# Fitting a helical minibinder to an OsmC family protein

An arginine reaches out from a helix of this OsmC family protein from Actinomycetes, offering a binder both a positive charge and a long stem to pack against. Beside it lies a second helical stretch of small hydrophobic residues, a histidine and more arginines.

The target sequence: MASGNVNVEHVDGDVYEIHVRGHHLTVDQPVDVGGTDKAPTPTELFAASLAACVSFYAGRYLDRHGDDRTGLRVHADFDMATDRPARVAAIRVTIDPPVGFPTDRIPALTAVARHCTIHNTLLNPPEVTITVE

The starting minibinder, 72 residues long: GMTPREMIRELKRLVDEYEAASGEEAKRLRAQANAAIDSIWDALDAEPDKELNDEVDALYLELDALKQRARQ

Folding the sequences together gives this model.
């Protein structure tokens, strides 16, 4: 797929729905900043997209080596910048391979995960244009 | 089209040349190496081969290390 399309529509308050290729997600904000805490924030989805991308590449690596994906887990922690403008300053992704994964393959698994599309995008940021029509 | 073994040979050549290159030549070789590894993984996703996957692991570890060095 060379290009993609994402649509976001307001629902109520800070709640929005994201539509892509017939799928949907919901976003919101925490209560302490005026949301209803019914869905992740856009910033949380940003970190989640990286963790999910890592999961995809790690899973394919396991398949290529004949290893079972059962028990593969990926999690991410992130920090917001303390200076302006507001942004994500750090994301730390940890891969927990399935039980019995050979430790001598950890460097290769890590390298493959680093090749995921979202990580590549962070290292080579896209051009961004925002307009009102 | 190329066999997986042929693709691995091409990737090894590209990695060796990338290690020795700088500037725009390094950028071009890195792009070619990234495309080659993607093609190899597509082939091995479709038809896994343990020996070839082990060889590709070693080669990609080398490429990954070179790419990280370039960013420092």
């Amino acid at each position: 797929m060379a290009s993609g399309n994402v649509n976001v529509e307001h629902v109520d308050g800070d709640v929005y729905e994201i539509h892509v290729r017939g799928h949907h997600l919901t976003v919101d904000q925490p209560v302490d900043v005026g949301g209803t805490d019914k869905a992740p924030t856009p910033t949380e989805l940003f970190a989640a997209s990286l963790a999910a991308c890592v999961s995809f590449y790690a899973g394919r690596y396991l398949d290529r080596h004949g290893d079972d994906r059962t028990g593969l887990r990926v999690h991410a922690d992130f920090d917001m910048a303390t200076d302006r403008p507001a942004r994500v300053a750090a994301i730390r992704v940890t891969i927990d391979p399935p039980v019995g994964f050979p430790t001598d393959r950890i460097p290769a698994l890590t390298a493959v995960a680093r090749h995921c599309t979202i990580h590549n995008t962070l290292l080579n940021p896209p051009e961004v244009t925002i307009t009102v029509e | 089209g190329m066999t997986p073994r042929e693709m691995i040979r091409e990737l090894k050549r590209l990695v060796d040349e990338y290690e020795a290159a700088s500037g725009e030549e390094a950028k071009r070789l890195r792009a070619q190496a990234n495309a080659a590894i993607d093609s190899i993984w597509d082939a091995l996703d479709a038809e896994p081969d343990k020996e070839l996957n082990d060889e590709v692991d070693a080669l990609y570890l080398e490429l990954d290390a070179l790419k990280q060095r370039a960013r420092q």

All structures and effects on binding here are computed predictions, not measurements. Each variant edits the binder and is compared with the working design, the best one so far.

Variant 1. Here's what E to L at position 47 does: it leaves predicted affinity about the same. The loop glutamate has no steady partner, while leucine makes a backbone hydrogen bond to target R64. The pose shifts, with binder D49 gaining a salt bridge to that arginine and binder W41 losing some packing. Gains and losses may cancel, and the edit is not kept.

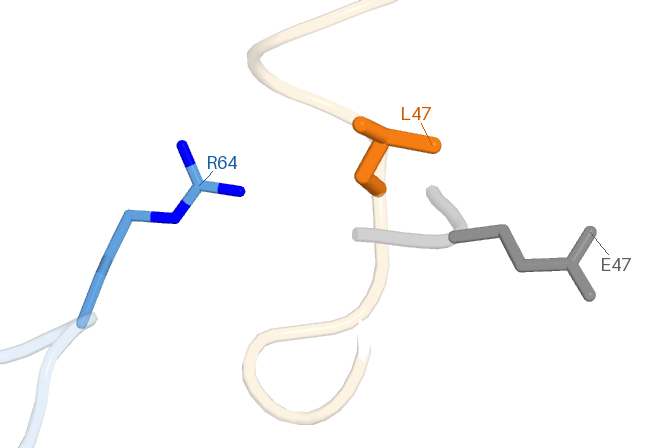
E to L at position 47 near target R64, with the old binder laid onto the new pose: old side chain gray, new one orange, target blue. Throughout, dashed lines are the polar contacts of just the one model drawn; a bond that most other predictions lack is treated as absent in the text.

Variant 2. Scoring D to F at position 38 with D to H at position 57 suggests far poorer binding. The first aspartate hydrogen bonds to target H115, the second to target Y61 and H65. With both replaced, the binder cannot be placed reliably, and either edit could be responsible.

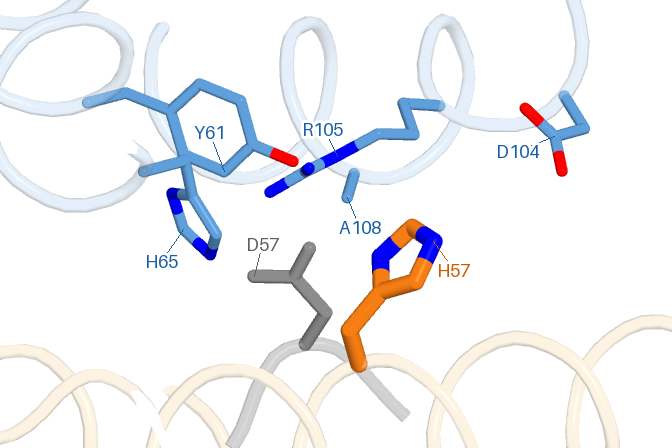
D to H at position 57, with target Y61, H65, D104, R105 and A108.

Variant 3. W to F at position 41 and Q to A at position 68 greatly weaken modelled binding. Phenylalanine touches target R64, V112 and H115 just as tryptophan does, while alanine loses glutamine's contact with target R114. Both side chains shrink, so less buried surface is a plausible cause.

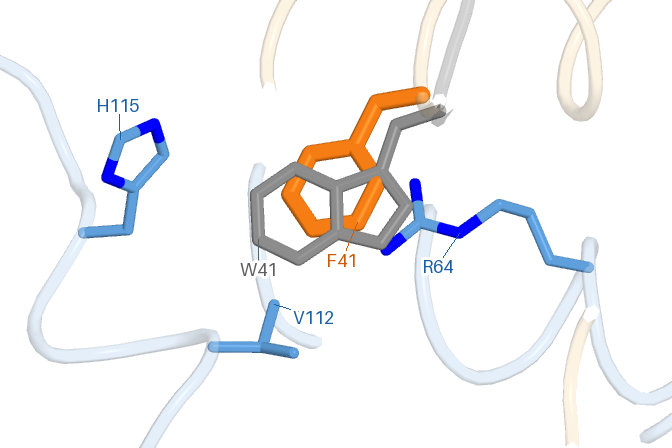
W to F at position 41, with target R64, V112 and H115.

Variant 4. Against the target, D to P at position 57 is expected to make a far worse binder. No dependable pose emerges. Proline cannot supply aspartate's hydrogen bonds to target Y61 and H65, and it may also distort the binder's third helix.

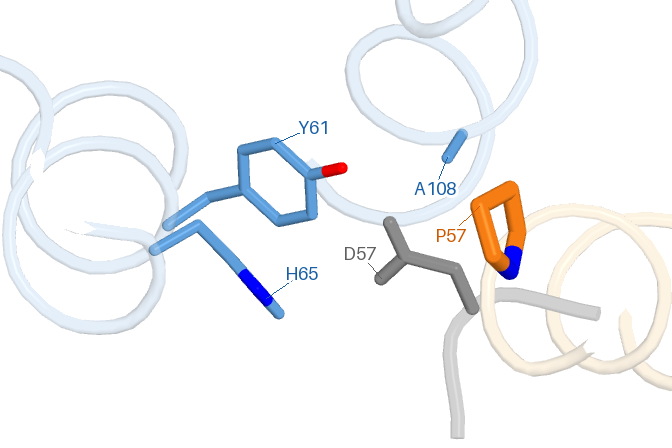
D to P at position 57, with target Y61, H65 and A108.

Variant 5. In silico, D to Y at position 57 should lower affinity sharply. The pose again becomes uncertain. Tyrosine fits a helix more readily than proline, which suggests that aspartate's small size or its charge matters beside target Y61 and H65.

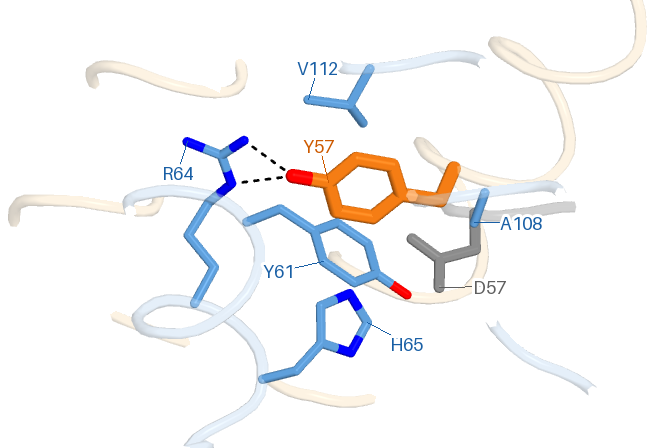
D to Y at position 57, with target Y61, R64, H65, A108 and V112.

Variant 6. Here's what D to E at position 57 and R to S at position 71 do: they lower predicted affinity. Glutamate keeps aspartate's hydrogen bonds and adds a salt bridge to target R105, but binder D54 loses its own bridge there. Serine gives up arginine's packing against target L123. The cost could come from either edit.

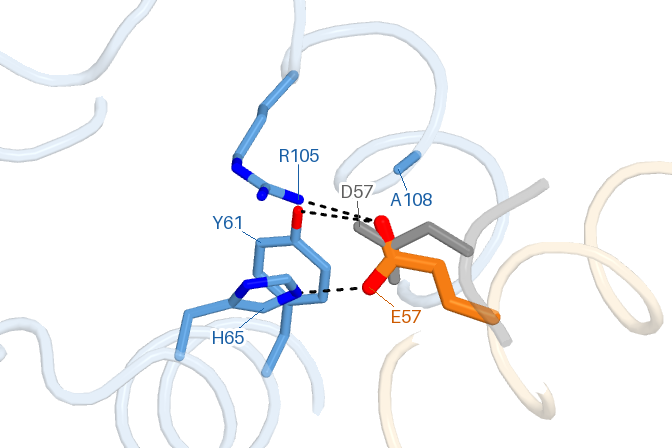
D to E at position 57, with target Y61, H65, R105 and A108.

Variant 7. Scoring N to I at position 53 with D to R at position 64 suggests much poorer binding, with no trustworthy pose. Isoleucine's side chain cannot copy asparagine's hydrogen bond to the backbone of target R64. The second edit swaps a salt bridge with target R114 for a like charge, which probably repels it.

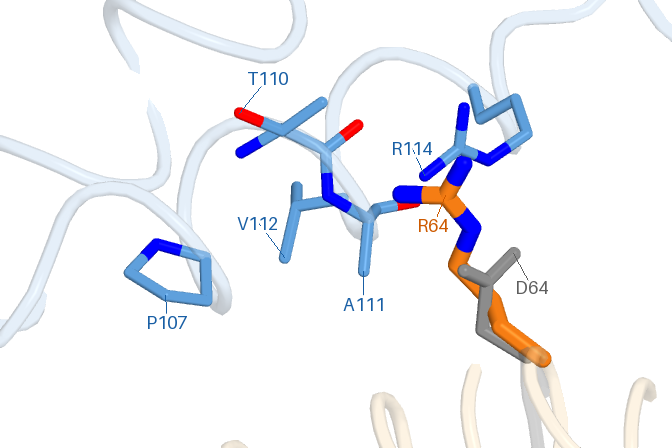
D to R at position 64, laid onto the earlier pose, with target P107, T110, A111, V112 and R114.

Variant 8. D to Q at position 38 and D to W at position 45, both in the second helix, weaken computed binding. Glutamine only grazes target H115, where aspartate makes a hydrogen bond. Tryptophan lies against target R60, D63 and R64 and hydrogen bonds to D63, but gives up salt bridges to both arginines. The new contacts apparently do not repay the losses.

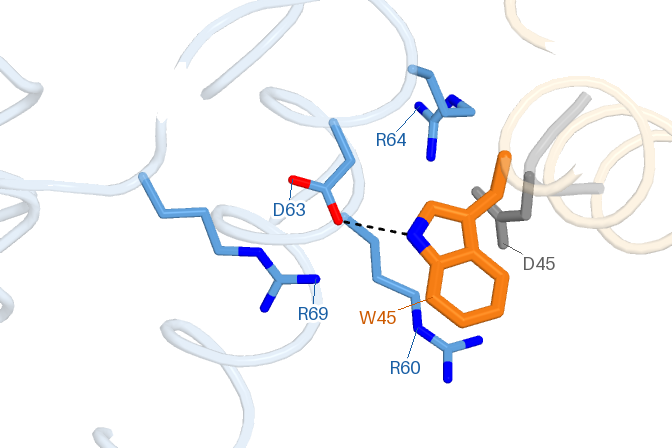
D to W at position 45, with target R60, D63, R64 and R69.

Variant 9. Against the target, D to F at position 64 with K to H at position 67 is predicted to make a far worse binder. Phenylalanine rests on target A111 and R114 without aspartate's salt bridge, and histidine loses lysine's faint contact with target H115. The missing bridge seems the likelier cause.

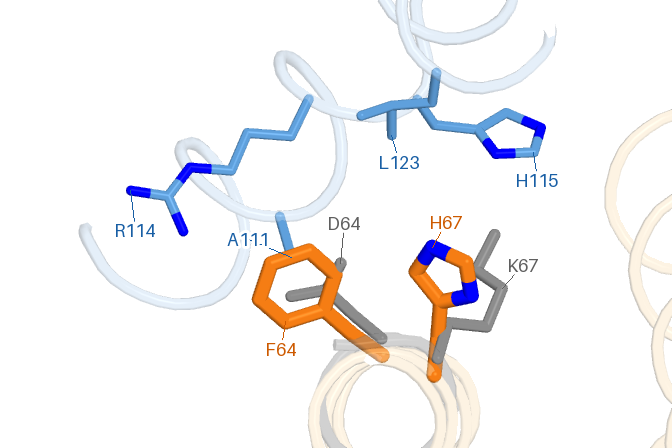
D to F at position 64 and K to H at position 67, with target A111, R114, H115 and L123.

Variant 10. In silico, L to M at position 52 with L to V at position 61 should raise affinity. Position 52 has no steady target contact before or after, and valine covers target P107 and A108 as leucine does. Nearby contacts rearrange, with binder W41 trading target R64 for A111, so the smaller valine may let the helices settle differently. Neither edit can take sole credit, and both enter the working design.

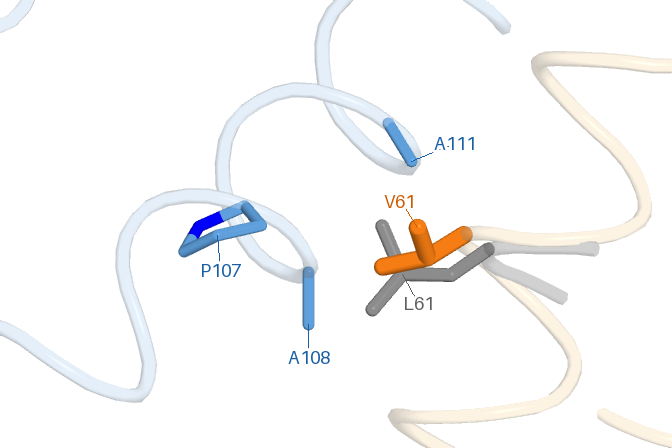
L to V at position 61, with target P107, A108 and A111.

Variant 11. Here's what A to L at position 36 and Q to D at position 68 do: they raise predicted affinity. Position 36 stays clear of the target. At 68, a glutamine that by now only brushes target R114 gives way to a salt bridge, which plausibly explains the gain. Both edits carry forward.

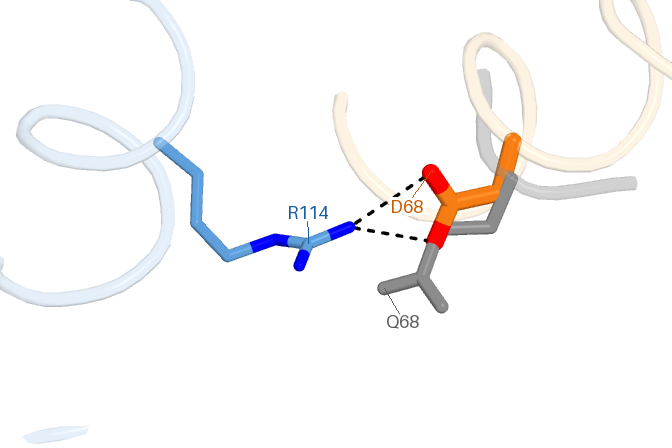
Q to D at position 68, with target R114.

Variant 12. Scoring R to E at position 30 with D to Q at position 68 suggests poorer binding. Position 30 loses a glancing contact with target N124, and glutamine leans on target R114 without pairing with its charge. This again points to the salt bridge, though the edits are not separated.

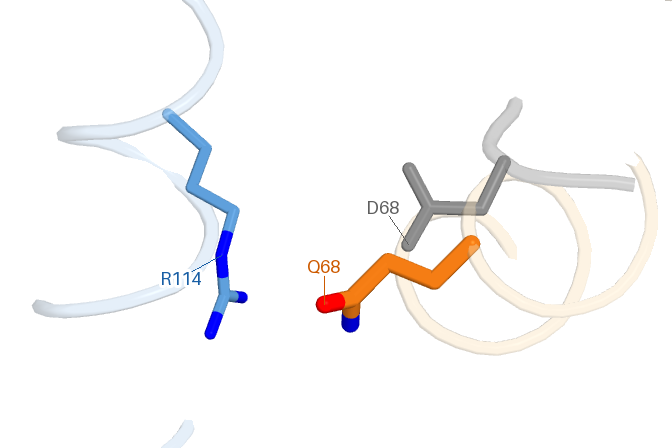
D to Q at position 68, with target R114.

Variant 13. D to E at position 57 and D to L at position 68 greatly weaken modelled binding and leave the pose unresolved. Leucine cannot bridge to target R114, and the longer glutamate may disturb the fit that aspartate has with target Y61, R105 and A108.

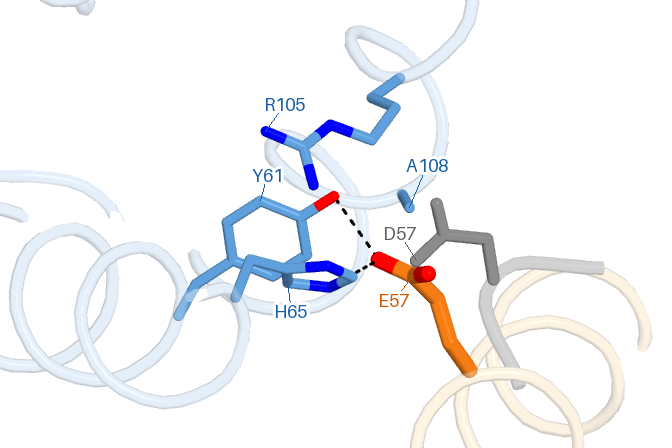
D to E at position 57, with target Y61, H65, R105 and A108.

Variant 14. Against the target, E to L at position 47, applied to the current working design, is expected to make a better binder. As in variant 1, a residue with no steady contact gains a backbone hydrogen bond to target R64, and binder D49 bridges to that arginine. This time binder M52 also settles against target Y61. The intervening edits may let the rearranged loop pay off, and L47 is kept.

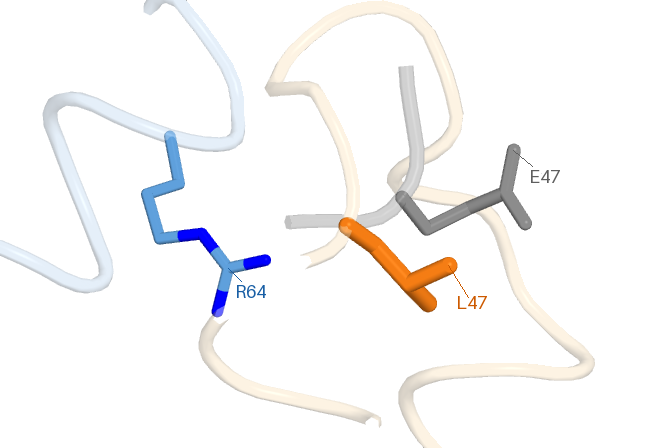
E to L at position 47, with target R64.

Variant 15. In silico, M to Y at position 52 should lower affinity. Both side chains touch target Y61, R64 and H65, but binder D45 loses its salt bridge to target R64. The rigid ring may suit this spot less well than flexible methionine.

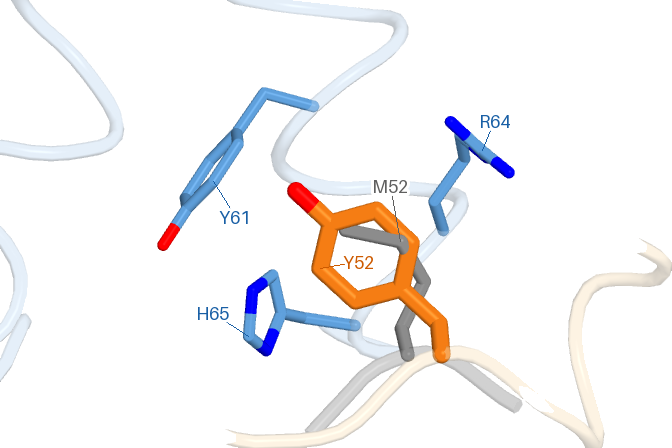
M to Y at position 52, with target Y61, R64 and H65.

Variant 16. Here's what D to L at position 64 does: it lowers predicted affinity steeply. Leucine preserves the packing against target A111 and R114, and only the salt bridge disappears. This single edit is the clearest sign that the position needs its negative charge.

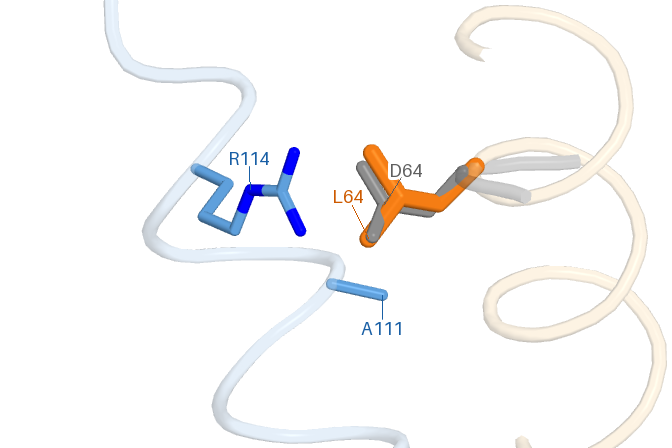
D to L at position 64, with target A111 and R114.

Variant 17. Scoring D to K at position 45 with D to T at position 49 suggests poorer binding. Both aspartates form salt bridges with target R64, whereas their replacements offer hydrogen bonds involving the backbone. Binder M52 also slips off target Y61. Lost charge pairing is the likely reason.

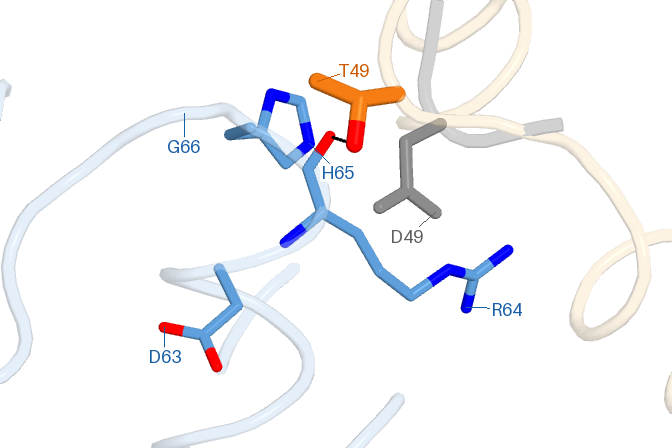
D to T at position 49, with target D63, R64, H65 and G66.

The best design overall is variant 14, predicted to bind far better than the start and with a confidently modelled interface. It carries L36, L47, M52, V61 and D68.

Its sequence: GMTPREMIRELKRLVDEYEAASGEEAKRLRAQANALIDSIWDALDALPDKEMNDEVDALYVELDALKDRARQ

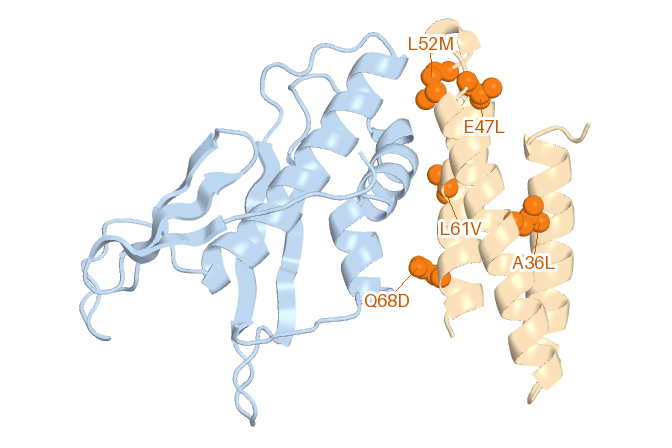
The final complex, with the target pale blue, the binder pale orange and side chains that differ from the start as orange spheres.

For this target, the predictions favor acidic side chains facing the arginines: binder D64 and D68 at target R114, and binder D45 and D49 at target R64. They also favor aspartate at binder position 57, hydrogen bonded to target Y61 and H65. Single edits support D57 and D64, while the case for the other acids rests on paired edits.

Around those charges, the favored binder packs a large W41 against target V112 and H115, a flexible M52 against target Y61, R64 and H65, and a compact V61 against target P107 and A108. Binder R71 reaches target L123 at the edge. The predictions argue against proline or a ring at position 57, tyrosine at 52, and trading a salt bridge to either arginine for hydrophobic bulk or a positive charge.